The target was the exodeoxyribonuclease 7 small subunit from Parahaliea aestuarii.

Target sequence: MVGIILPQLRSPPMATKKNTPTFAQKLTSLEQIVATLEDTSTSLETSIAEFEQGVNLVRSAQEELSKTEQKVQELLASSGKENGKATE

Starting minibinder sequence: QKIQSLLFRAIFKLLIKIAKEIGGDEEAAEIAEMGRTFMSGGSSPRTTLRTLKEFVRRLLRKVKKSGKEDSEVAKMLKKLLKIIEEAEAAN

All structures and binding outcomes described here were predicted by computer, and none was measured.

Design 1 introduced L80H into the starting binder, which served as the initial reference. L80, in helix 4, lay against target F51. The modelled interaction became much weaker, and the swap was dropped. H80 still touched F51, and binder K13 gained a salt bridge to target E38, but binder I83 lost its contact with target V55. A polar imidazole was probably a poor substitute for leucine in this hydrophobic patch.

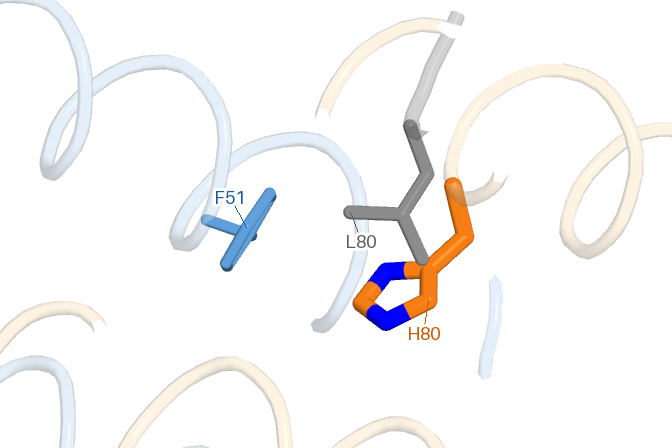
L80H beside target F51, with the old side chain in gray, the new one in orange and the target in blue. The close-ups each come from a single predicted structure, whose polar contacts are dashed; the description keeps to bonds found in a majority of the models.

Design 2 carried A87Q, farther along helix 4, where the alanine had made no lasting contact with the target. It came out ahead in the prediction and became the reference. Q87 formed a hydrogen bond with target Q62. The longer side chain apparently reached a polar partner that a methyl group could not, extending the interface toward the end of the helix.

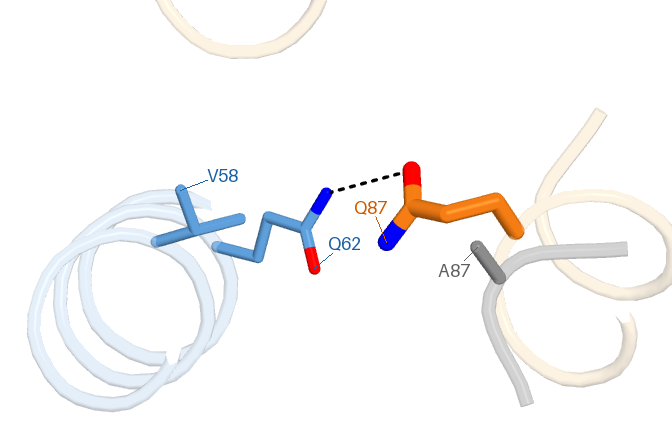
A87Q with target V58 and Q62.

In design 3, the swap was K17E in helix 1. K17 had hydrogen-bonded to the target backbone at L37, D39 and T42, where a helix runs into a loop, and had also rested against L37. The predicted interaction weakened sharply, leaving the reference unchanged. The variant could not be placed on the target with confidence. Lysine can donate hydrogen bonds to several backbone carbonyls at once, whereas glutamate would offer those oxygens a negative charge and no donor, which likely explains the loss.

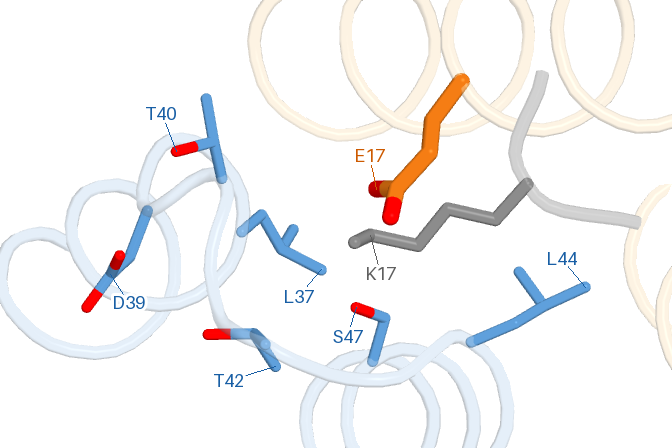
K17E with target L37, D39, T40, T42, L44 and S47.

Design 4 tested L7Y at a helix 1 leucine that contacted target V58. This design fell far behind the reference in the prediction and was set aside. Y7 still met V58, but binder M76 no longer touched target F51. The bulkier, more rigid ring may have disturbed the way helices 1 and 4 sat together on the target.

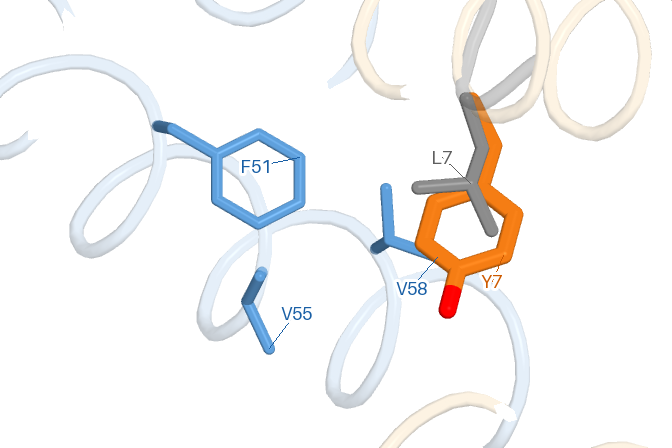
L7Y with target F51, V55 and V58.

Design 5 made the swap R9F in helix 1. The arginine had lain against target V34 and formed a salt bridge with target E38. The modelled interaction was essentially unchanged, and the reference was kept. F9 preserved the V34 contact without the salt bridge, suggesting that this charge pair contributed little or that the ring's nonpolar contact made up for it.

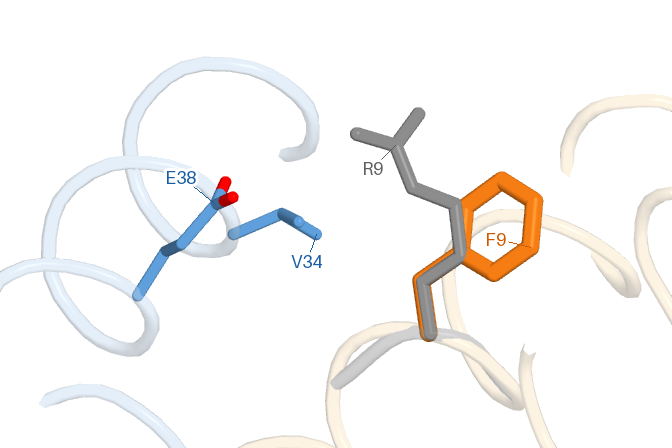
R9F with target V34 and E38.

Design 6 introduced A10E at the next position, where the small alanine touched target F51. The prediction put it far behind, and it was not retained. No reliable bound arrangement emerged, so the contacts of E10 were unknown. A plausible cause was the cost of burying a carboxylate against a hydrophobic surface with no positive partner.

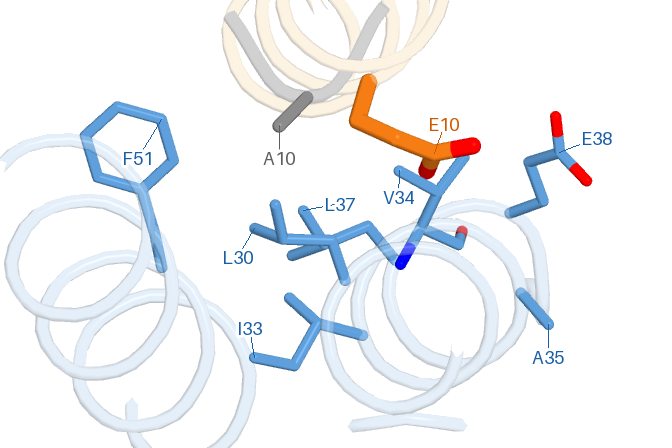
A10E laid onto the earlier design's pose, with target residues including L30, I33, V34, L37 and F51.

Design 7 combined L14N in helix 1 with E72R in helix 4. L14 had nestled against target S47, I48 and F51, while E72 had only grazed I48. Together the swaps made the modelled interaction much weaker, and neither was kept. N14 touched the same residues as the leucine, and R72 formed a salt bridge with target E45. Elsewhere, binder L6 gained contact with target V34, and binder I18 and M76 with target L44. Binder K17, however, lost its packing against target L37 and S47, and M76 parted from F51. Placing a polar amide in a largely hydrophobic site was the likelier cause, although the swaps were not tested separately.

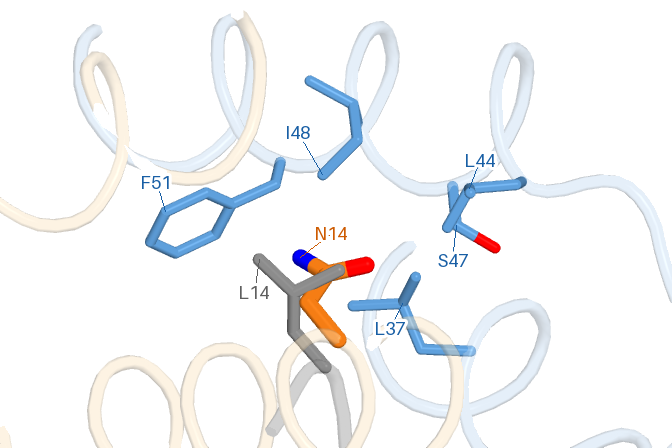
L14N with target L37, L44, S47, I48 and F51.

Design 8 paired R9K with A90R. R9 had contacted target V34 and E38, whereas A90, at the end of helix 4, had no consistent partner on the target. The modelled interaction grew stronger, and this design became the reference, carrying both swaps along with A87Q. K9 kept the V34 contact but lacked the salt bridge to E38. R90 lay against target Q62 and hydrogen-bonded to it, joining binder Q87 at that residue. These added contacts offered a reasonable explanation, but neither swap was made alone, so the gain could be assigned only to the pair.

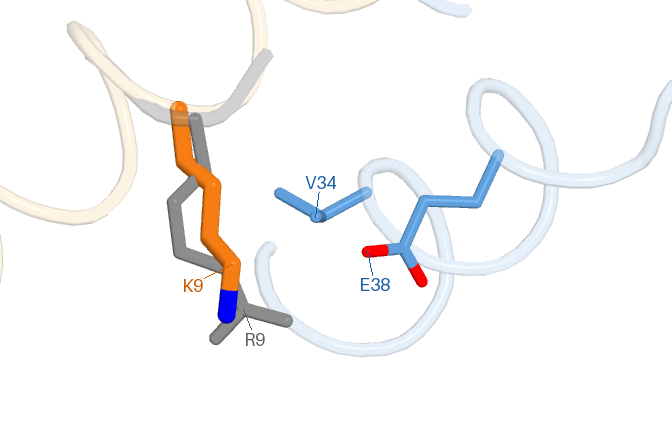
R9K with target V34 and E38.

Design 9 tested A10M, again replacing the alanine that touched target F51. It came out about level in the prediction, so design 8 remained the reference. M10 reached target I33, L37, G54 and V55 as well as F51. The site seemed to have room for a flexible, nonpolar side chain, which suggested that charge rather than size had been the difficulty with glutamate. The contacts did not explain why the broader packing brought no gain.

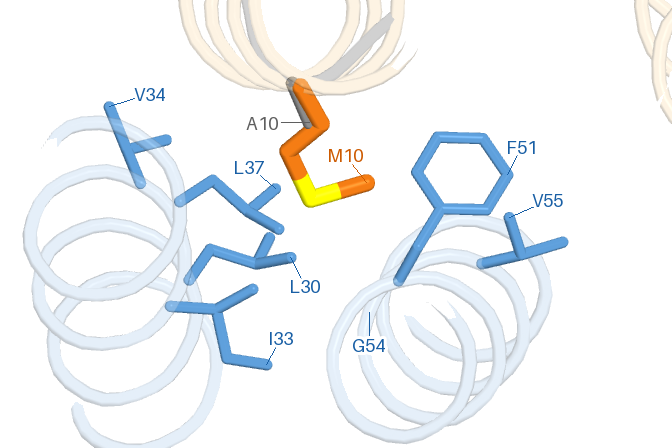
A10M with target L30, I33, V34, L37, F51, G54 and V55.

In design 10, E86P replaced a helix 4 glutamate that formed a salt bridge with target R59. A much weaker modelled interaction resulted, and the swap was discarded. P86 had no stable contact with the target. Binder Q87 also lost its hydrogen bond to target Q62, and binder R90 its packing there, although binder K2 gained contact with target L27. Proline lacks a backbone amide hydrogen and tends to distort helices, so it probably unsettled the end of helix 4 in addition to removing the charge pair.

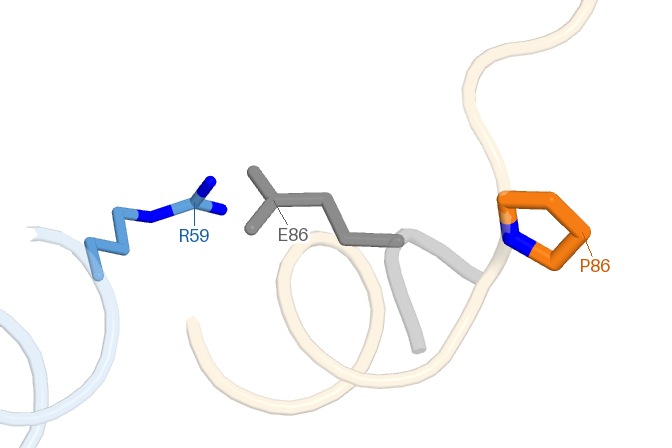
E86P with target R59.

Design 11 brought together A10M and E21G, both in helix 1. In the reference, A10 touched target F51 and E21 leaned on target L44. The prediction barely moved, and neither swap was adopted. M10 contacted target L30, I33, L37, F51 and G54, while G21 made no persistent contact. Because A10M alone had also been neutral, the contact between E21 and L44 appeared dispensable, at least with methionine at position 10.

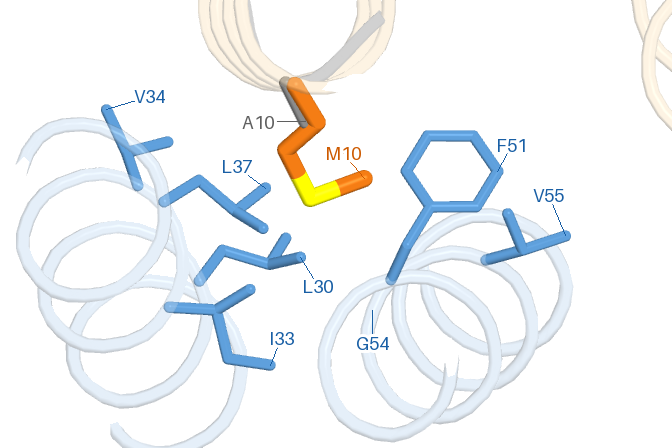
A10M in design 11, with target L30, I33, V34, L37, F51, G54 and V55.

Design 12 contained K17R and P45A. Binder K17 had hydrogen-bonded to the backbone of target L37, D39 and T42 and to target S47, besides resting on L37. Binder P45, in helix 3, had no regular contact with the target. The design came out far behind in the prediction and was dropped. R17 kept the bonds to T42 and S47 and touched target L44, but lost the contacts with L37 and D39, while A45 did not engage the target. The broad guanidinium group probably fitted the backbone site less well than lysine's compact ammonium group, despite having the same charge. An effect of P45A on the binder's fold could not be excluded.

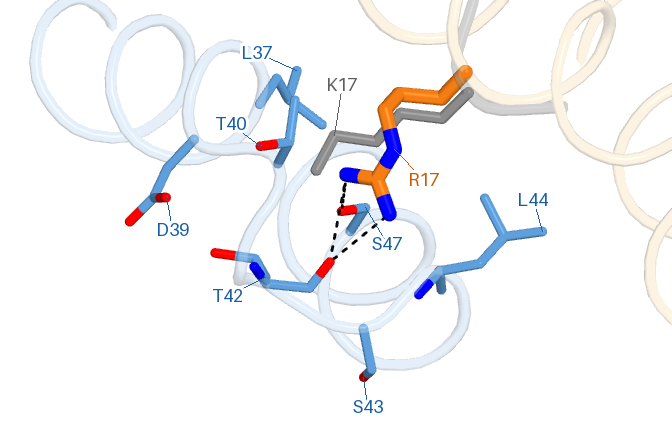
K17R with target L37, D39, T40, T42, S43, L44 and S47.

Design 13 introduced E72I at the helix 4 glutamate that only brushed target I48. The modelled interaction was about as strong as before, and the reference stood. I72 made fuller contact with I48, but this extra hydrophobic packing, apparently at the rim of the interface, seemed to count for little.

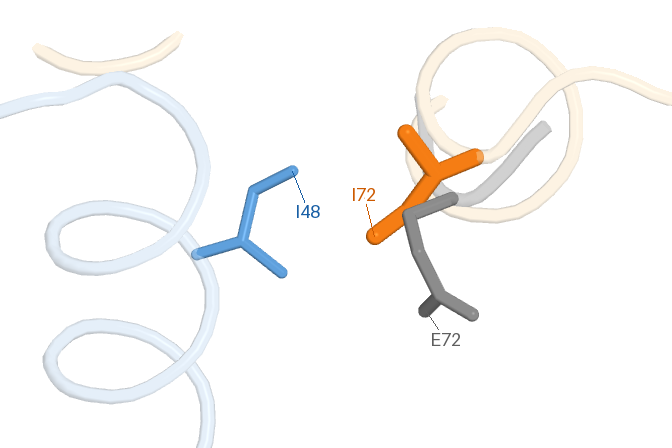
E72I with target I48.

Design 14 joined L7F to E86Y. L7 had contacted target V58, and E86 had paired with target R59. Predicted binding was much weaker, so both swaps were left out. F7 stayed against V58, Y86 found no lasting partner, and binder R90 lost its packing on target Q62. Either swap could have been responsible, since an aromatic ring at position 7 and removal of the glutamate at position 86 had each accompanied a large setback earlier.

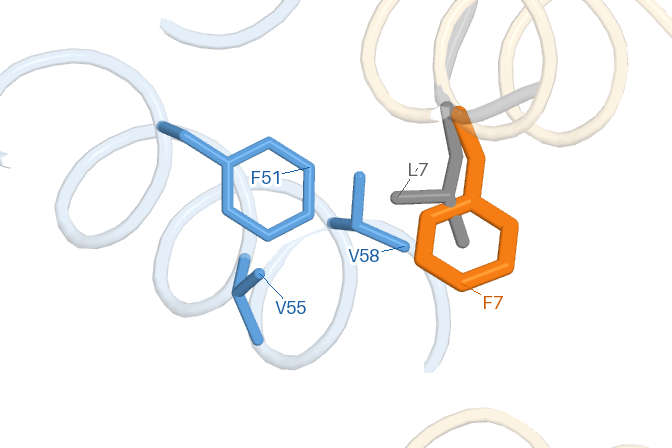
L7F with target F51, V55 and V58.

Design 15 altered helix 4 with K79R and E86K. The original residues had formed salt bridges, K79 with target E52 and E86 with target R59. In the prediction it trailed the reference by a wide margin and was not carried forward. R79 touched E52 without forming a salt bridge, K86 had no stable target contact, and binder Q87 lost its hydrogen bond to target Q62. Placing a positive charge near R59 was likely unfavorable, in keeping with the other designs lacking E86, but the share due to K79R was unresolved.

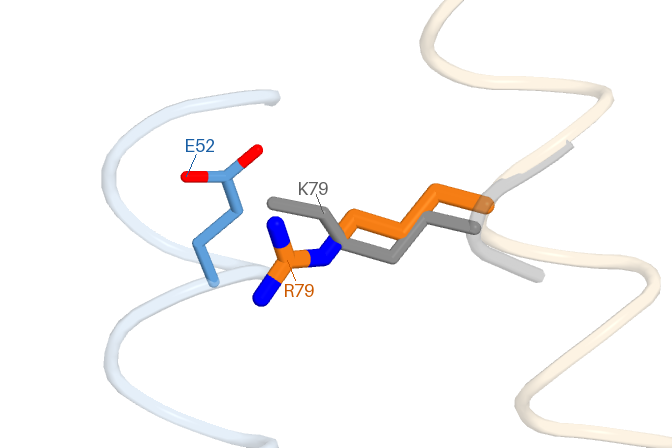
K79R with target E52.

Design 16 carried E72K, reversing the charge of a residue in marginal contact with target I48. There was no appreciable change in the modelled interaction, and the swap was not kept. K72 formed a salt bridge with target E45, perhaps too exposed to water to add much. The tolerance of both isoleucine and lysine here supported, without proving, the view that L14N had caused the decline in design 7.

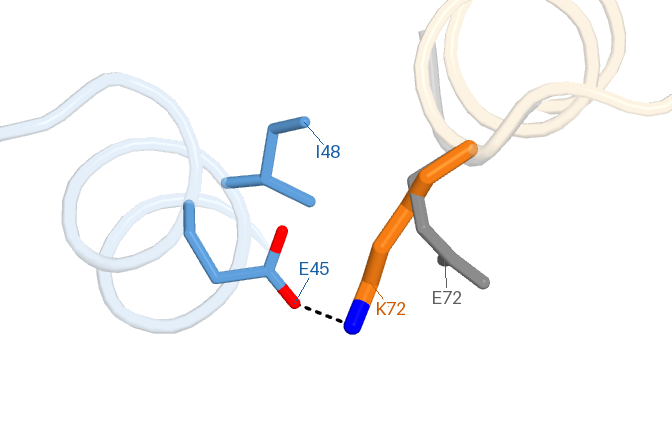
E72K with target E45 and I48.

The best design overall was design 8, which carried R9K, A87Q and A90R. It came out far ahead of the starting binder in the prediction, and its interface was modelled with confidence.

Final binder sequence: QKIQSLLFKAIFKLLIKIAKEIGGDEEAAEIAEMGRTFMSGGSSPRTTLRTLKEFVRRLLRKVKKSGKEDSEVAKMLKKLLKIIEEQEARN

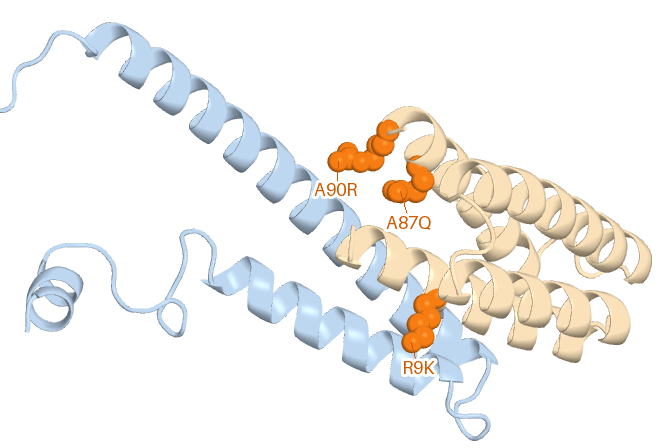
The whole final complex, with the target in pale blue, the binder in pale orange and the side chains changed by R9K, A87Q and A90R as orange spheres.

Taken together, the predictions favored a binder whose helices 1 and 4 presented a nonpolar face to the target surface around F51, I48, V55 and V58. Binder A10, I11, L14, M76, L80 and I83 surrounded target F51, while binder I3, L6 and L7 extended the contact toward target F23, L27, L30 and V58. Leucine was the preferred residue among those tried at binder positions 7, 14 and 80, and position 10 accepted alanine or methionine. Designs with aromatic rings at position 7, or with polar or charged residues at 10, 14 or 80, fell far behind, although position 14 was changed only as part of a pair.

Around this core, the predictions favored specific polar partners: lysine at binder position 17 for the target backbone at L37, D39 and T42, glutamate at 86 for target R59, and long hydrogen-bonding side chains, Q87 and probably R90, for target Q62. Binder K13 and K79 formed salt bridges with target E38 and E52, though their individual value was not established. The results argued against reversing the charge at 17 or 86, putting proline at 86, or assuming that arginine can stand in for lysine. Binder positions 9, 21 and 72 tolerated change, and added contacts at 10 and 72 did not by themselves strengthen predicted binding.